Interviewer: The target is an ADP-ribose pyrophosphatase from Pseudomonadota: MKCGFVHWNNPIPVVAAIVEHDGDIALIQNVGWPDNWFGLVTGFLESGEMPAEAVLREVEEEIGLQATLQSYVGMYEFYRSNQLIIAYHVTVESHEVNLDRHEIADQKWVPITEVQPWSAGTGKALRDWLKTKGIDRDLEEFGTTNT

The starting design is an 87-residue minibinder: GVTEEEFRRFEKHLLKVVELEMELEERPGDEAIAEELRREMEAAFREAESNRAMRRLYSDMMMQETPEMKRLLVEGGRALLARLQAQ

Predicted structure:
């Protein structure tokens, strides 16, 4: 019997969090990103983990806040990335983050009245979630907004 | 952390992904380039599989719309390496 190393070309599941507190959304900048890039909290789904568990874990790991799941936002495929993005809206009880500085360089809170969704990756999830709040915004190029 | 050699193997695959995407922009529909691109993406992911920070860089890179944006992340990877080596 062959060793069981088989590549199935399945998309890699990634969870994404729209982290809300008191009408503000947390955006983060990963180590190594250009200074003007801010995006959603994301992370890989791990073996044996439900997507909702993964998203809560990633929020706690990256920004140090315990989160409550509020809703499933949607699934998104980003062109040729071979990644399936599973997005949730979560809430936290504080703006006071404790960043994992090995991976996260910066974080900001942006009011939902000002936050601008982007066309790359996770931005469509944010646009769709904003629509559920009655806010209809066009997508802009990642890195040109929320700076 | 990650040794310089481990990161250089990863970085080499990521740079090849950028190059192949630029070639594919010039020759859309070239299946040989597309297949080589898929192989290099898989190789990069395999190099990163056991290291959270490298997996993060890979995932972020694959979410970008253009090879130019992907190159910016590869260039930023040296800051990531410096953080890993300081541990």
């Amino acid at each position: 019997m062959k060793c069981g190393f088989v590549h199935w070309n399945n998309p890699i599941p990634v969870v994404a969090a729209i982290v809300e507190h008191d009408g503000d959304i947390a955006l983060i900048q990963n180590v190594g990103w250009p200074d003007n890039w801010f995006g959603l909290v994301t992370g890989f789904l791990e073996s044996g983990e439900m997507p909702a568990e993964a998203v809560l874990r990633e929020v706690e790991e990256e920004i140090g806040l315990q989160a409550t799941l509020q809703s499933y936002v949607g699934m998104y495929e980003f062109y040729r990335s071979n990644q399936l993005i599973i997005a949730y809206h979560v809430t936290v009880e504080s703006h006071e983050v404790n960043l994992d500085r090995h991976e996260i360089a910066d974080q900001k809170w942006v009011p939902i009245t000002e936050v601008q969704p982007w066309s790359a990756g996770t931005g469509k999830a944010l646009r769709d979630w904003l629509k559920t709040k009655g806010i209809d915004r066009d997508l802009e190029e990642f890195g040109t907004t929320n700076t | 952390g990650v040794t310089e050699e481990e990161f250089r193997r990863f970085e080499k695959h990521l740079l090849k992904v950028v190059e192949l995407e630029m070639e594919l922009e010039e020759r859309p529909g070239d299946e040989a380039i597309a297949e080589e691109l898929r192989r290099e993406m898989e190789a990069a992911f395999r190099e990163a599989e056991s290291n959270r920070a490298m997996r993060r860089l890979y995932s972020d890179m694959m979410m970008q719309e253009t090879p130019e944006m992907k190159r910016l992340l590869v260039e930023g990877g040296r800051a990531l390496l410096a953080r890993l080596q300081a541990q």

How does it sit?

Designer: Helix 3 does most of the touching. Its R52 and R56 face an acidic patch on the target, including E58 and E103, while S59 and M63 lie against target strands. The following loop and helix 4 cover the target's W33 and W37. These structures and all the effects I describe are computer predictions, with no laboratory measurement behind them.

Interviewer: What happens with R46E, R55L and L73S?

Designer: Computed binding goes down sharply. Binder L55 still meets the target's F44 but cannot keep arginine's salt bridge to target E46. Binder L73 covers both tryptophans, whereas serine only grazes W37. Binder position 46 has little contact either way. Lost charge pairing and lost nonpolar cover may both contribute.

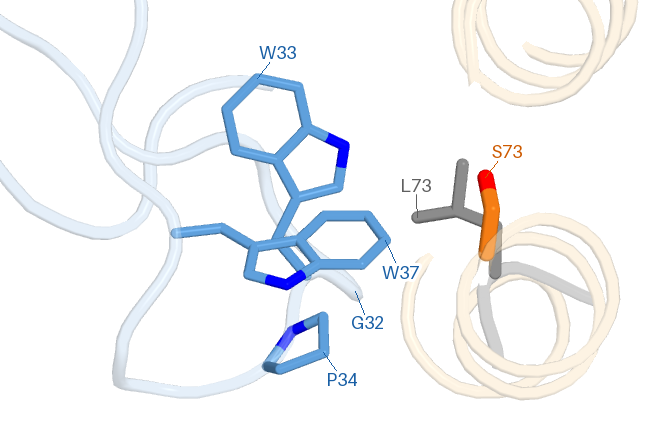
L73S beside target G32, W33, P34 and W37, with the old side chain gray, the new one orange and target residues blue. In every panel, a dashed line is a polar contact in that particular model; the discussion ignores those that don't recur across predictions.

Interviewer: And F45M with M62W?

Designer: The pair is predicted to be strongly deleterious. In helix 2, residue 45 leaves the target's I12 for H7. Tryptophan at 62 reaches target R80 as well as S81, but binder S59 loses its backbone hydrogen bond to Q83. The bulky ring may unsettle helix 3, though leaving I12 could also matter.

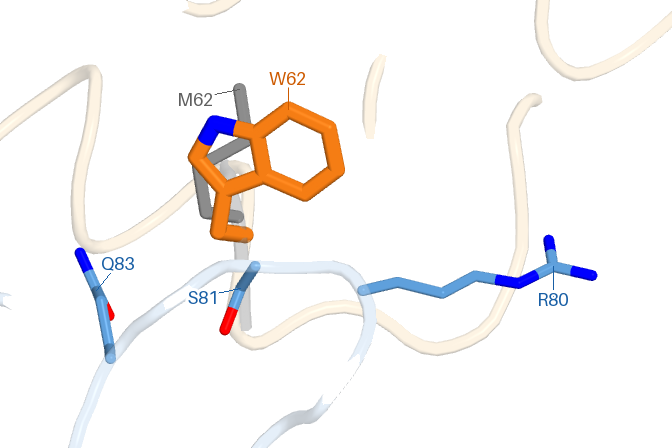
M62W near target R80, S81 and Q83.

Interviewer: What about R56K and D60F, both in helix 3?

Designer: They are predicted to be tolerated, with no gain. Lysine keeps the hydrogen bond to the target's T42 backbone and the salt bridge to E62, but drops E58 and E103. Phenylalanine replaces hydrogen bonds to target N30 and W33 with nonpolar contact against the same residues. The starting design remains the incumbent.

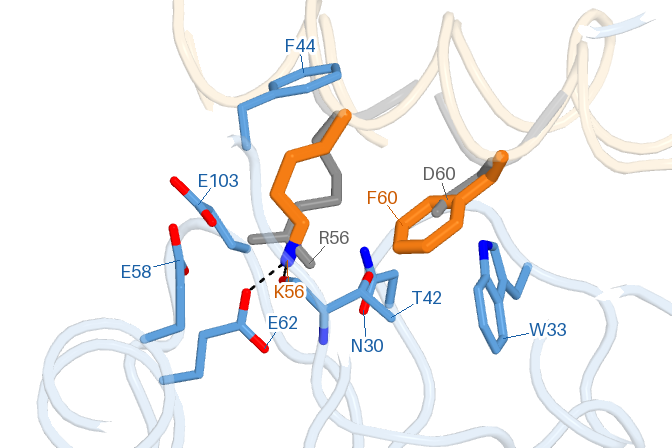
R56K and D60F with target N30, W33, T42, E58, E62 and E103.

Interviewer: Suppose the changes are S59F and D60G.

Designer: The calculation heavily disfavors them and gives no reliable placement for the binder. Serine 59 fits against the target's F44 and hydrogen-bonds to Q83, so a ring may crowd that spot. Glycine removes the side chain that holds target N30 and W33, and tends to weaken a helix.

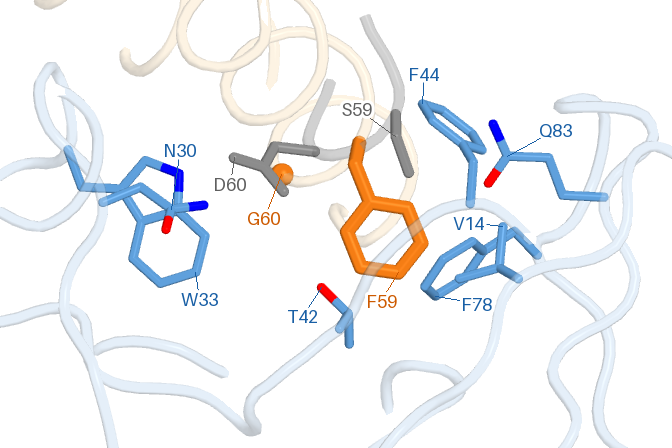
S59F and D60G among target N30, W33, F44 and Q83.

Interviewer: How do R55G and E65Y fare?

Designer: They are predicted to be very damaging, and again the docking is uncertain, so I can only reason from the old contacts. Glycine cannot reach the target's F44 or E46. Tyrosine might fit poorly where the binder's loop residue E65 nestles against target F78 and A120 and hydrogen-bonds to S119.

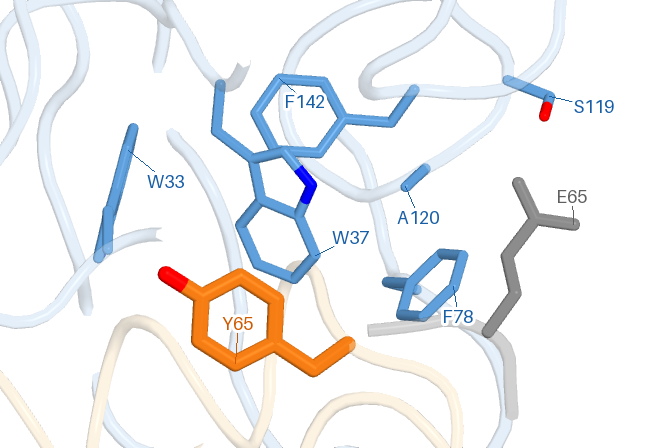
E65Y, laid onto the earlier design's pose, near target F78, S119 and A120.

Interviewer: Take R52I, M63V and L80V.

Designer: This step is predicted to be neutral. Isoleucine gives up salt bridges to the target's E58, E61 and E103 and leans on F44, while removing a positive charge from beside target R57. Valine 63 touches target G121 instead of V14 and I85, and valine 80 still meets V31. Those salt bridges seem dispensable, at least in this combination.

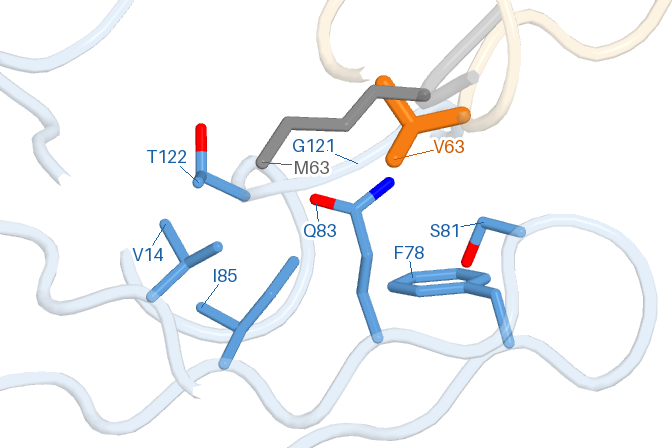
M63V with target V14, I85 and G121.

Interviewer: What do Q64F and L73I do?

Designer: Computed binding goes down. Isoleucine keeps both target tryptophans, and F64 adds W33, A120 and F142 to its contact with W37. However, binder E65 loses target S119 and binder M63 loses V14. I infer that the ring may gain its contacts by displacing its neighbors.

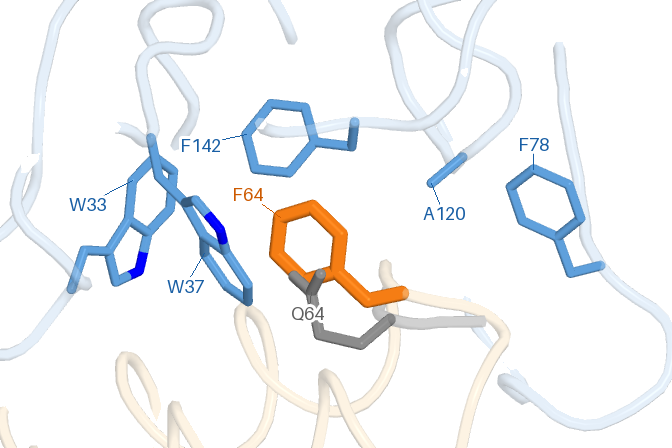
Q64F with target W33, W37, A120 and F142.

Interviewer: And Q64M with M69Q?

Designer: That is predicted to be beneficial, and it becomes the incumbent. Binder M64 touches the target's W37 and F142, while Q69 keeps W37 alone, so the contact with F142 passes from helix 4 to the loop. Binder M63 gains a backbone-to-backbone hydrogen bond with target G121, although Q87 loses H102. A flexible nonpolar chain may seat the loop better between these rings, but the two changes share the credit.

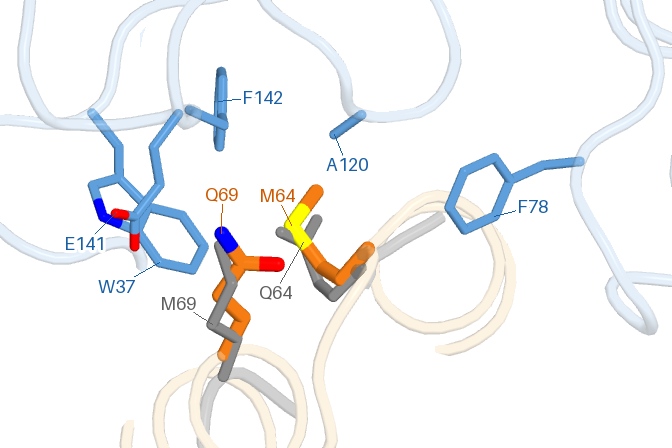
Q64M and M69Q beside target W37 and F142.

Interviewer: From there, what about R52L and R83Y?

Designer: They are strongly disfavored by the calculation, which finds no trustworthy arrangement. Leucine cannot pair with the target's glutamates, but isoleucine was tolerated there earlier, so lost charge is an incomplete explanation. Binder R83 only brushes target V31 in the incumbent. The contacts leave this drop unexplained.

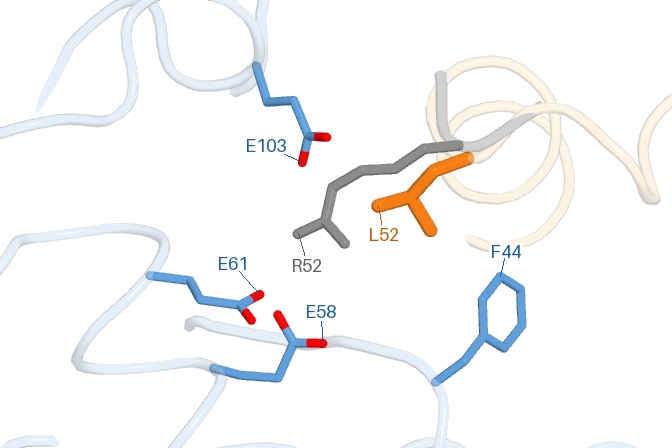
R52L, laid onto the earlier design's pose, near target F44, E58, E61 and E103.

Interviewer: How about F45R, R52K and D60F?

Designer: The step is predicted to be advantageous, and all three carry forward. Binder R45 keeps the target's I12 and adds hydrogen bonds to N9 and the N10 backbone, since arginine offers both a hydrocarbon stem and a polar tip. K52 pairs with target E103 alone and avoids the close approach to R57. F60 rests against target N30 and W33, and binder R56 gains a hydrogen bond to N30. I cannot credit any single change.

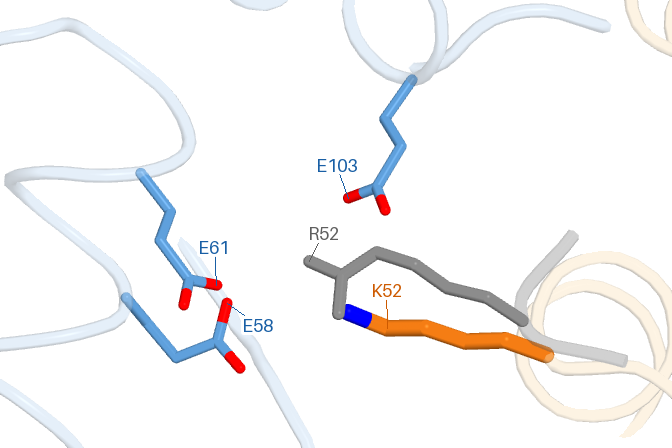
R52K with target E58, E61 and E103.

Interviewer: What follows from R56P, L72V and L73F?

Designer: Computed binding falls steeply, and the binder's position becomes uncertain. Proline probably disrupts helix 3, and it removes arginine's links to the target's N30, T42, E62 and E103. The other changes reshape helix 4 where it covers target P34, W33 and W37, so they may contribute too.

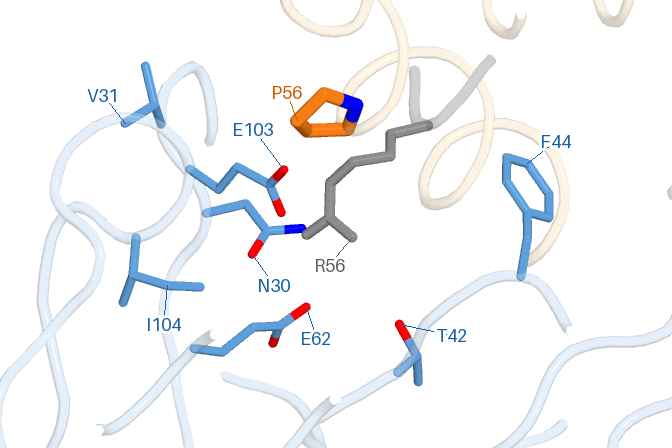
R56P with target N30, T42, F44, E62 and E103.

Interviewer: And R38Q, R56K and E65D?

Designer: They are predicted to be tolerated, leaving the incumbent in place. Lysine retains salt bridges to the target's E62 and E103, and the shorter aspartate still hydrogen-bonds to S119. Binder Q38 merely skims target N9. Keeping each charge seems to preserve what matters.

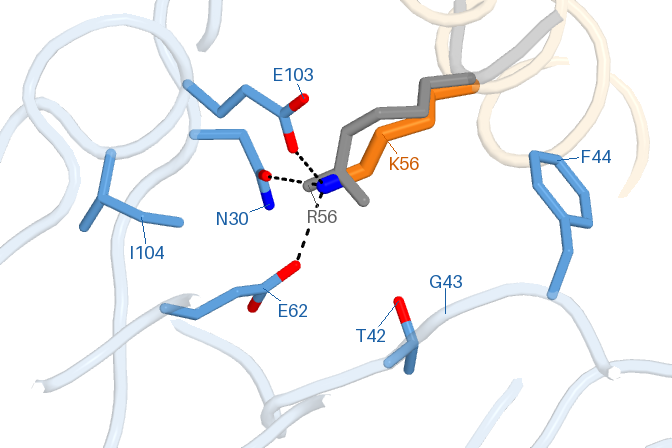
R56K with target N30, F44, E62 and E103.

Interviewer: What about K52G with G76A?

Designer: The calculation disfavors the pair. Glycine loses the salt bridge to the target's E103 and may loosen helix 3. Alanine 76 presses against target G32, while binder L72 loses P34 and L73 loses W33. Even a methyl group might lift helix 4 off that loop.

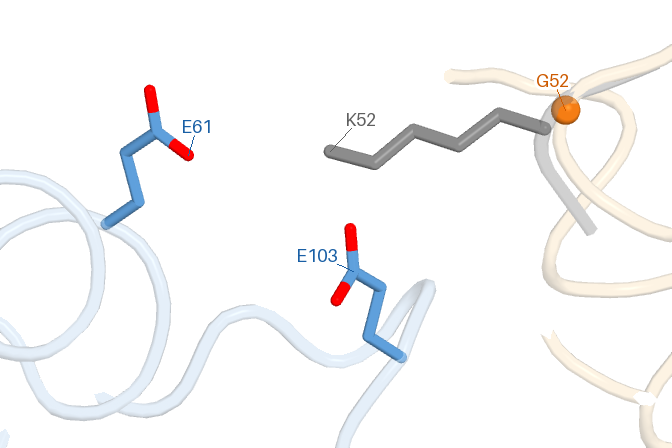
K52G near target E61 and E103.

Interviewer: How do E42S, K52N and L80M compare with the incumbent?

Designer: Computed binding stays about level. Asparagine also gives up the salt bridge to target E103, which suggests that losing it does not alone explain the previous step. Binder positions 42 and 80 hardly engage the target before or after.

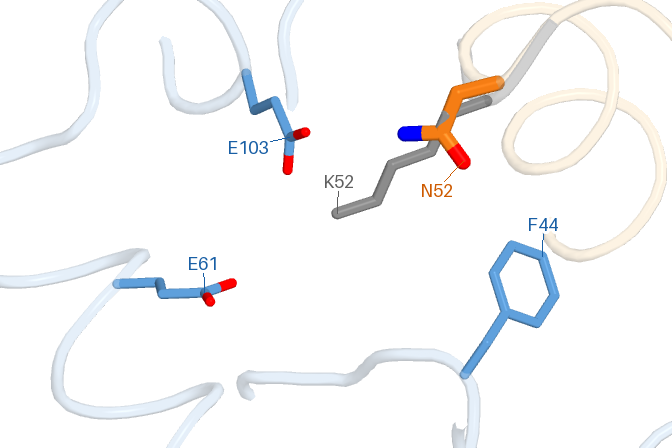
K52N near target F44, E61 and E103.

Interviewer: And F7Y with R56K?

Designer: The predicted effect is neutral. Binder residue 7, in helix 1, makes no lasting contact in either form. Lysine loses the hydrogen bonds to the target's N30 and T42 but keeps F44, E62 and E103, so a long, positively charged side chain appears sufficient.

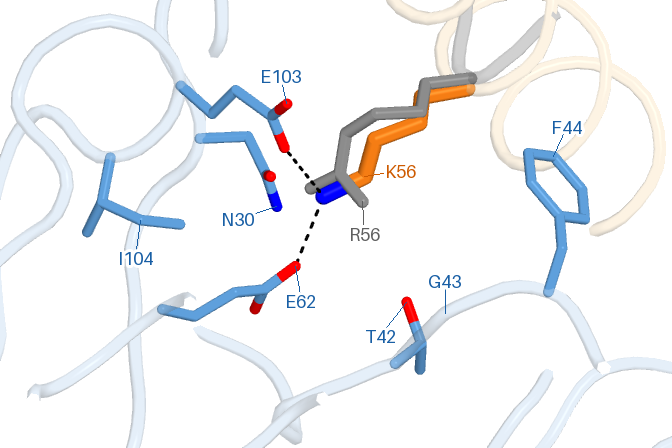
R56K with target N30, T42, F44, E62 and E103.

Interviewer: What if F60D, M64Q and Q69M restore those starting residues?

Designer: That is predicted to be deleterious. Aspartate regains its hydrogen bonds to the target's N30 and W33, but binder R56 loses N30, residue 64 loses F142, and M63 loses its backbone bond to G121. This supports F60, M64 and Q69 as a group, even with R45 and K52 present.

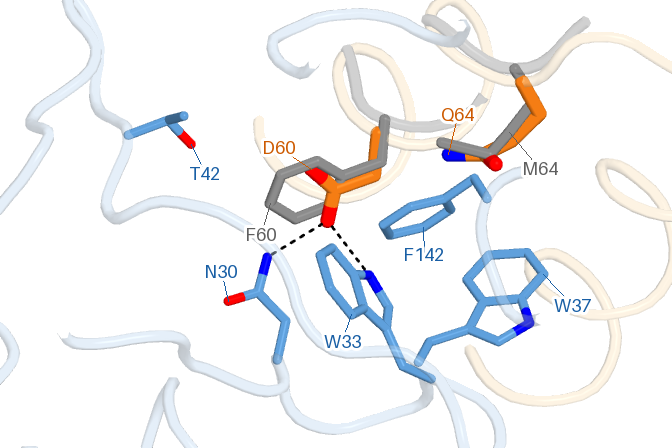
F60D and M64Q with target N30, W33, W37 and F142.

Interviewer: What happens with S59Y, L72R and L73S?

Designer: They are predicted to be severely damaging. Tyrosine reaches the target's I12, which binder Y58 then loses, and it lacks serine's side-chain hydrogen bond to Q83. Arginine 72 keeps target P34 and W37, but serine 73 again leaves the tryptophans largely uncovered. Both steps with L73S fare badly, as do both with a ring at 59, though neither change appears alone.

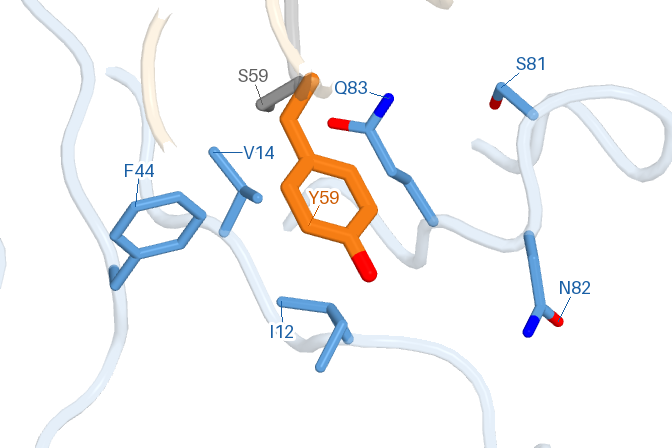
S59Y with target I12, F44 and Q83.

Interviewer: Which design comes out best overall?

Designer: The one carrying F45R, R52K, D60F, Q64M and M69Q. Its predicted binding is far better than the start's, and its modelled interface is confident: GVTEEEFRRFEKHLLKVVELEMELEERPGDEAIAEELRREMEAARREAESNKAMRRLYSFMMMMETPEQKRLLVEGGRALLARLQAQ

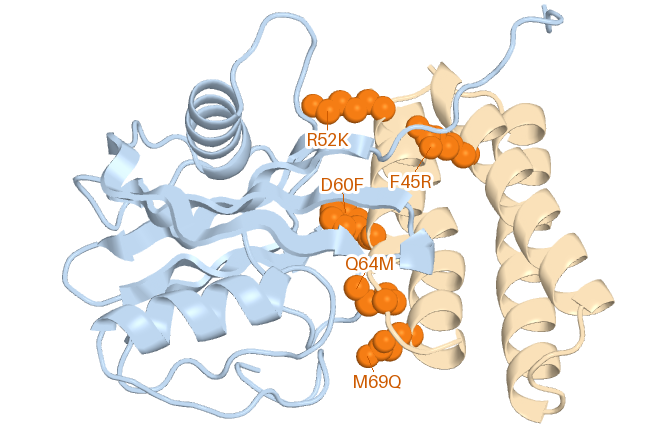
The final complex, with the target pale blue, the binder pale orange and side chains that differ from the start as orange spheres.

Interviewer: So what does this target want from a binder?

Designer: The predictions favor an intact helix 3 with arginine or lysine at 56, facing the target's E62 and E103, and a small serine at 59, against F44 and Q83. They favor nonpolar cover for the target's W33, W37 and F142, from binder F60, M64 and L73, with Q69 alongside. Binder E65 or D65 suits target S119, and R45 suits the edge formed by N9, N10 and I12. The best design also keeps R55 against target F44 and M63 against V14, I85 and G121. Positions 52 and 80 accept some variety.

Since the changes come in groups, the warnings are inferences. The predictions argue against glycine or proline in helix 3, large rings at 59, 62, 64 or 65, and serine at 73. Extra contacts seem to help little when they cost neighboring residues their own.